# Mutating an antibody Fv against an Amycolatopsis MmcQ/YjbR protein

The target is an MmcQ/YjbR family DNA-binding protein from Amycolatopsis. The antibody sits on a mostly helical surface, where acidic side chains border a patch of alanine, glycine and leucine.

Target sequence: MLEPAEVRRIAMALPEVTEAGEGTTPCFQVRRRTFAALVADGTRAHLHLKEADVRAAVEEDPAVFSGQIRQRRLLLEVDLATVDPELFRGLTERAWAWRAPRRLADAGGR

Starting Fv: VH: QVQLVQSGAEVRKPGASVKVSCKASGDIFKVRTVSWVRQAPGQGLEWMGSIIPYFGITAYAQKFQGRVTITADESTSTAYMELSSLRSEDTAIYYCARSRKRPGEFDSWGKGTLVTVSS VL: DIQMTQSPSTLSASIGDRVTITCRASEGISNNLAWYQQKPGKAPKLLIYKASTLQSGAPSRFSGSGSGTDFTLTISSLQPDDFATYYCQQDYKSPLTFGGGTKLEIK

Residues are numbered sequentially along each chain. All structures are modeled, and the effects on binding are estimates that no experiment has tested.

At the start, heavy I52, Y54, F55 and I57 in CDR-H2 cover the patch formed by target A56, A57, L87, G90 and L91. In CDR-H1, heavy R32 hydrogen-bonds to the backbone of target E59, and heavy T33 to target E60.

## Step 1: heavy Y54T

Heavy Y54T makes predicted binding much weaker, so the starting design remains the current lead. The tyrosine hydrogen-bonds to target D53 and lies against D53 and A56. Threonine keeps a hydroxyl but is probably too short to do either job, although the mutant cannot be placed reliably.

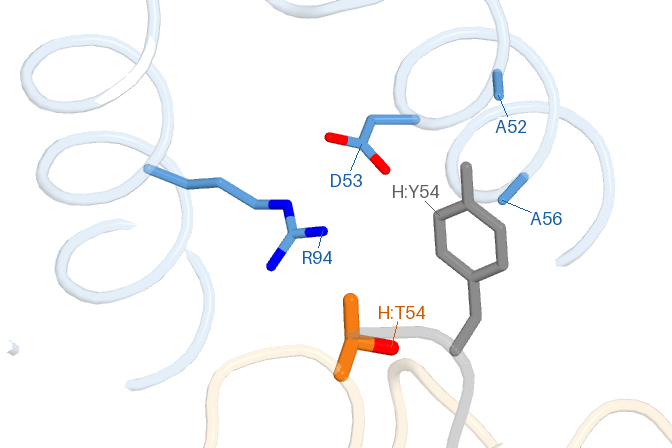
Heavy Y54T, with the old side chain gray, the new one orange and target A52, D53, A56 and R94 blue. Each close-up shows one of several predicted models, with close polar atoms joined by dashes; the text goes by what most predictions agree on, which may be fewer bonds.

## Step 2: heavy P103R

Heavy P103R is predicted to be advantageous and enters the current lead. The CDR-H3 proline has no consistent contact, whereas arginine forms a salt bridge with target D84. A long, positive side chain suits this acidic loop residue beside the hydrophobic patch.

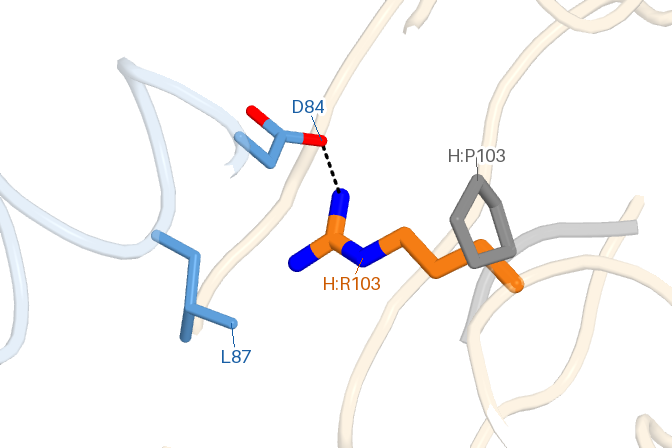
Heavy P103R with target D84 and L87.

## Step 3: heavy R32N/I57K/R102K

With heavy R32N/I57K/R102K, predicted binding is far weaker, and the set is dropped. In the current lead, heavy R32 and R102 form salt bridges with target E59 and D61 respectively, while heavy I57 covers target L87, G90 and L91. The mutant's placement is uncertain. Losing an ion pair or putting lysine against leucines could each be costly.

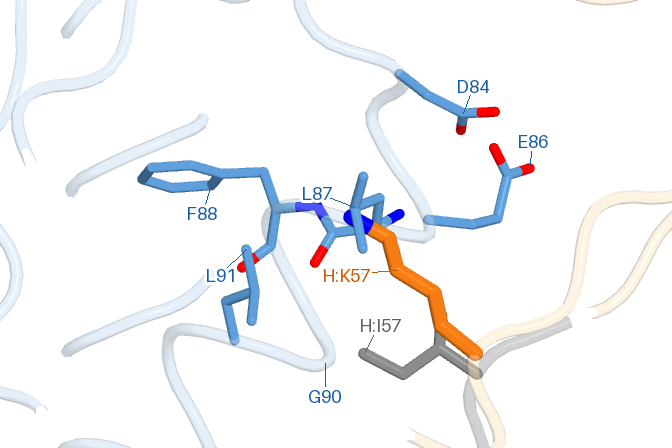
Heavy I57K laid onto the earlier pose, near target L87, G90 and L91.

## Step 4: heavy Y54Q/T58S

Heavy Y54Q/T58S is predicted to be severely damaging and is discarded. No dependable binding geometry emerges. Heavy T58 only grazes target E86, so suspicion falls on the glutamine, which can hydrogen-bond but has no ring to lay against target D53 and A56.

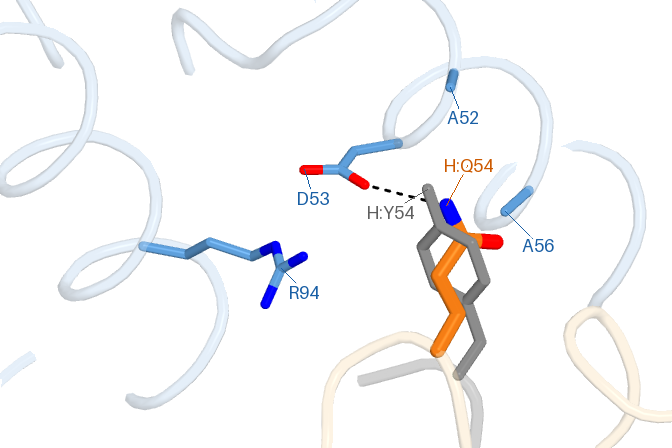
Heavy Y54Q with target A52, D53, A56 and R94.

## Step 5: heavy Y54F/K101I and light Y92F

Predicted binding is much weaker for heavy Y54F/K101I with light Y92F, and the current lead stands. Heavy K101 only brushes target E60 and P62, as light Y92 does target M1 and T82. Phenylalanine at heavy 54 cannot hydrogen-bond to target D53, which may be the cause, but three mutations and an uncertain pose leave that unproven.

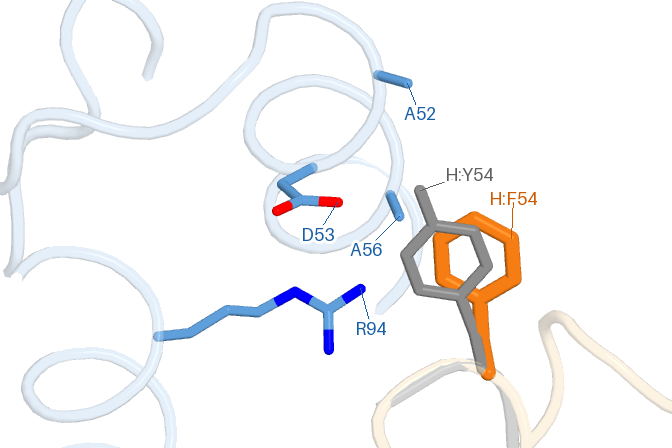
Heavy Y54F laid onto the earlier pose, near target D53 and A56.

## Step 6: heavy F55K and light Y92V

Heavy F55K with light Y92V is predicted to be very damaging, and neither is kept. Heavy F55 nestles among target D53, A56, A57, L91 and R94, while light Y92 is peripheral. The mutant finds no convincing position, plausibly because lysine brings charge to a largely nonpolar site next to an arginine.

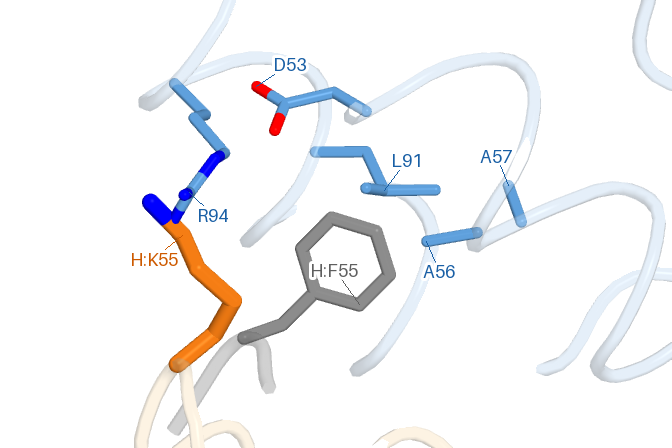
Heavy F55K laid onto the earlier pose, among target D53, A56, A57, L91 and R94.

## Step 7: heavy F29M/T33S and light Y92F

Heavy F29M/T33S with light Y92F is predicted to be tolerated, without displacing the current lead. Heavy 29 has no stable contact either way, and light 92 loses only a marginal one. Serine at heavy 33 gives up the hydrogen bond to target E60, suggesting that this bond is dispensable here. Light Y92F also now looks an unlikely cause of the loss in step 5.

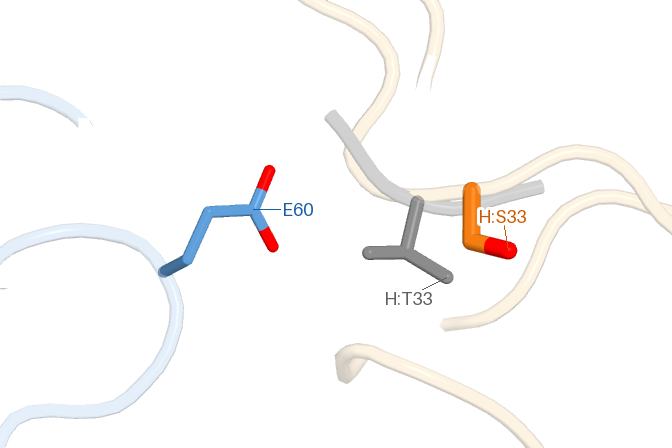
Heavy T33S with target E60.

## Step 8: heavy Y54W/F55I/R103K

Heavy Y54W/F55I/R103K gives far weaker predicted binding and is set aside. It alters both rings over target D53 and A56 along with the partner of target D84, leaving no trustworthy pose. Each mutation preserves broad chemical character, so shape and reach probably matter, though the effects cannot be separated.

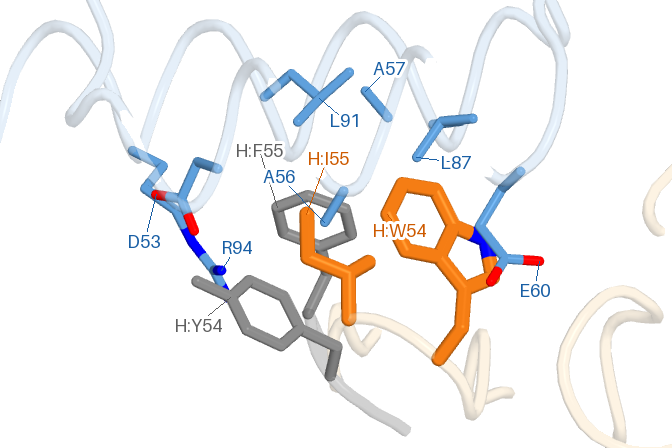
Heavy Y54W/F55I with target residues including D53, A56, L91 and R94.

## Step 9: heavy R32N/R103E

Heavy R32N/R103E is predicted to be strongly damaging, so both arginines stay. They form the salt bridges to target E59 and D84. The mutant's contacts are unresolved, but removing one positive charge and reversing another should suit this acidic surface poorly.

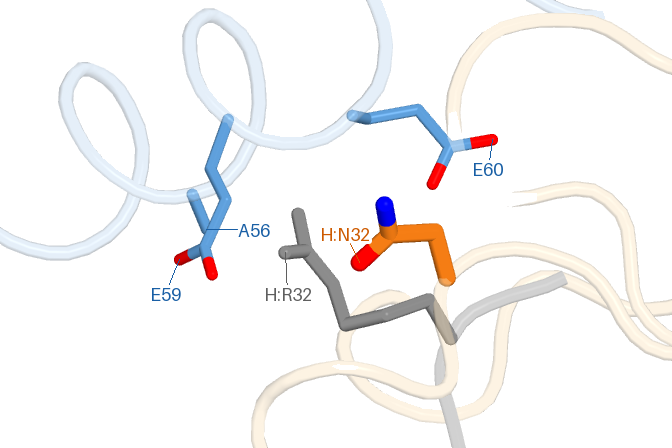
Heavy R32N with target A56, E59 and E60.

## Step 10: heavy R100K

Predicted binding is essentially unchanged by heavy R100K, which is not adopted here. Neither side chain engages the target consistently, and the charge is conserved.

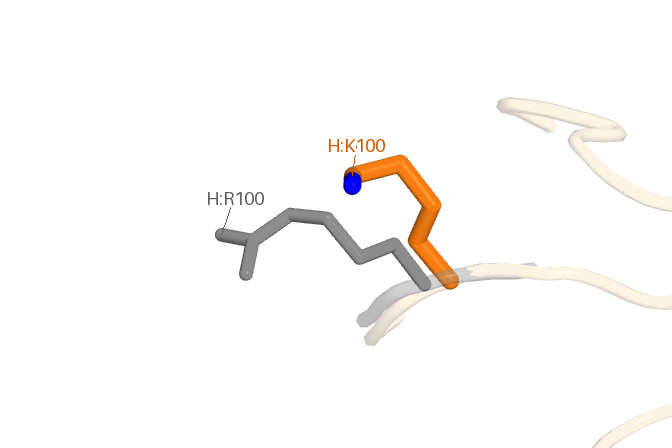
Heavy R100K, with no target residue close enough to draw.

## Step 11: heavy V31P/I52V

With heavy V31P/I52V, predicted binding is stronger, and both join the current lead. Heavy V31 touched target A56 and E59 at the start but has no steady contact going into this step; proline restores that packing. At heavy 52, valine keeps the contact with target E60 and loses L87. Heavy R32 also gains a backbone hydrogen bond to target E60. Proline may help settle CDR-H1 against the helix, but neither mutation is tested alone.

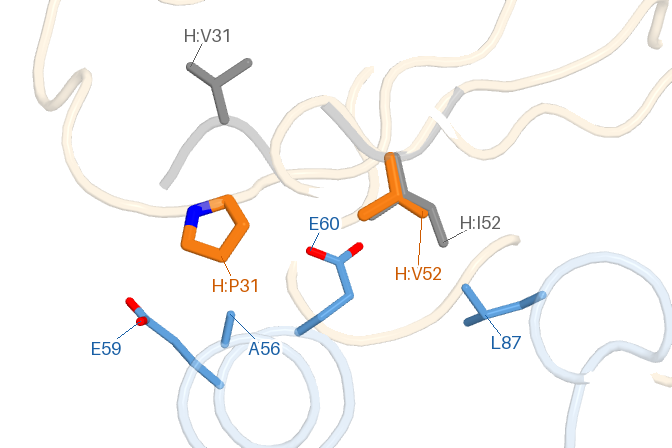
Heavy V31P/I52V, with the old binder laid onto the new pose, near target A56, E59, E60 and L87.

## Step 12: heavy S99G/R100K/R102P

Heavy S99G/R100K/R102P is predicted to be highly advantageous, and all three are carried forward. Heavy 99 and 100 make no lasting contact before or after. Heavy R102 by now only skims target E60 and D61, whereas proline packs against both. Since heavy R100K alone changed little, the gain probably involves the proline, the glycine or both, perhaps through a better-fitting CDR-H3 conformation.

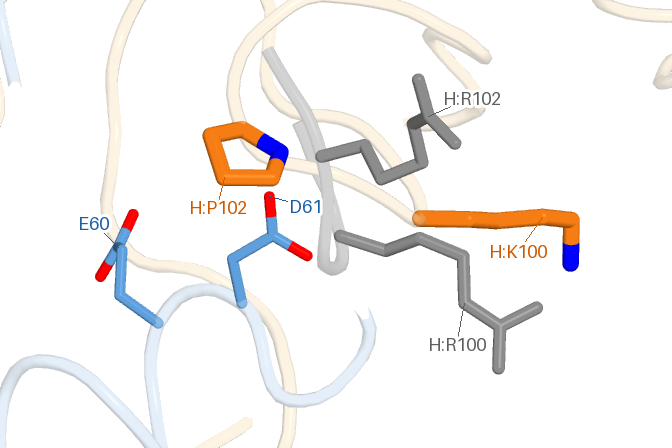
Heavy R100K/R102P with target E60 and D61.

## Step 13: heavy Y54N/F55L

Predicted binding is weaker with heavy Y54N/F55L, so the current lead keeps its rings. Asparagine touches target A56 but loses both the hydrogen bond and the packing with D53. Leucine retains target D53, A56 and L91 but no longer packs against A57 or R94. Target R94 picks up a backbone hydrogen bond with the leucine and a contact with heavy I57, apparently too little to compensate.

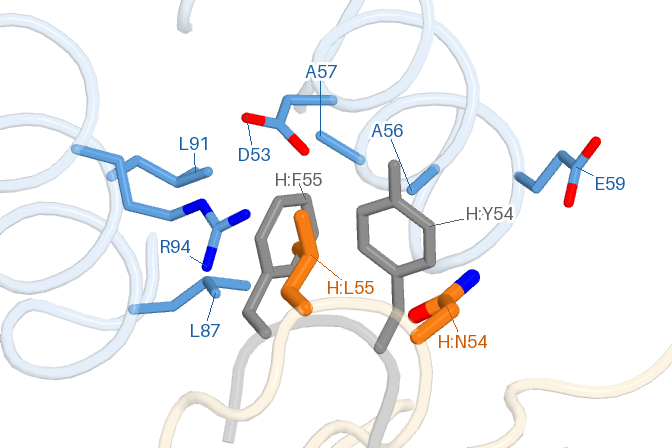
Heavy Y54N/F55L with target residues including D53, A56, A57, L91 and R94.

## Step 14: light N32R

Light N32R is predicted to be tolerated but is not retained. Neither residue makes a stable contact from CDR-L1, so the added positive charge seems to find no partner.

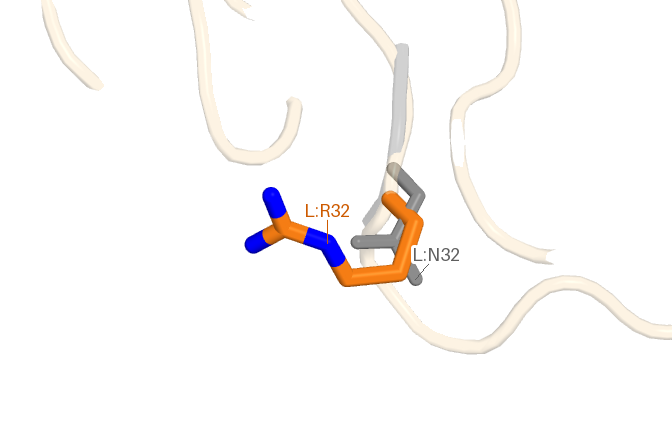
Light N32R, with no target residue near enough to show.

## Step 15: light S94K

Light S94K leaves predicted binding about the same, and the current lead is unchanged. Serine just reaches target D84, while lysine forms a salt bridge with it. That aspartate already pairs with heavy R103, which may be why a second partner adds little.

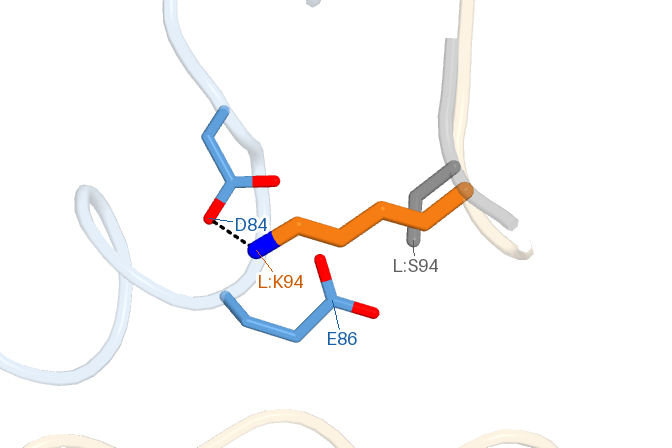
Light S94K with target D84 and E86.

## The final design: heavy V31P/I52V/S99G/R100K/R102P/P103R

The best design is the one from step 12, with a confidently modeled interface and far stronger predicted binding than the start.

Final Fv: VH: QVQLVQSGAEVRKPGASVKVSCKASGDIFKPRTVSWVRQAPGQGLEWMGSIVPYFGITAYAQKFQGRVTITADESTSTAYMELSSLRSEDTAIYYCARGKKPRGEFDSWGKGTLVTVSS VL: DIQMTQSPSTLSASIGDRVTITCRASEGISNNLAWYQQKPGKAPKLLIYKASTLQSGAPSRFSGSGSGTDFTLTISSLQPDDFATYYCQQDYKSPLTFGGGTKLEIK

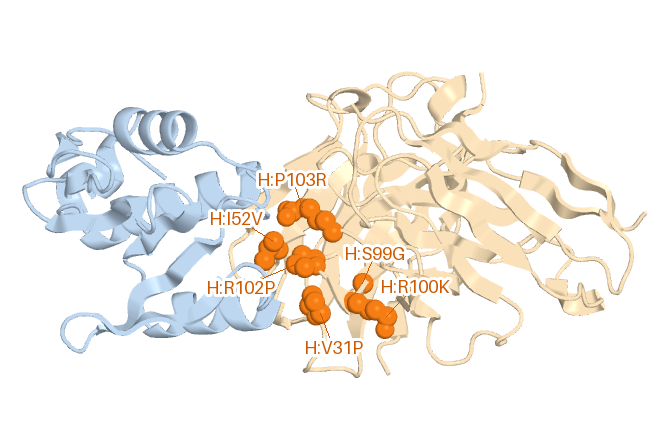
The final complex, with the target pale blue, the binder pale orange and side chains that differ from the start as orange spheres.

## What this target wants from a binder

The predictions favor a heavy-chain interface built on CDR-H2: tyrosine at heavy 54 to pack and hydrogen-bond at target D53, phenylalanine at heavy 55 against target A56, A57 and L91, and probably a nonpolar side chain at heavy 57 over target L87 and G90.

Around that core, they favor arginines at heavy 32 and 103, paired with target E59 and D84, although only the latter is tested alone. Prolines at heavy 31 and 102 fit against the stretch around target E60, with the caveat that their gains come alongside other mutations, including heavy I52V and S99G.

The predictions argue against replacing the CDR-H2 rings, since every variant that does so fares worse. Variants that put charge on the hydrophobic patch or an acid opposite target D84 also do poorly. Extra positive charge offers little predicted benefit where it has no partner, or where its partner is already engaged.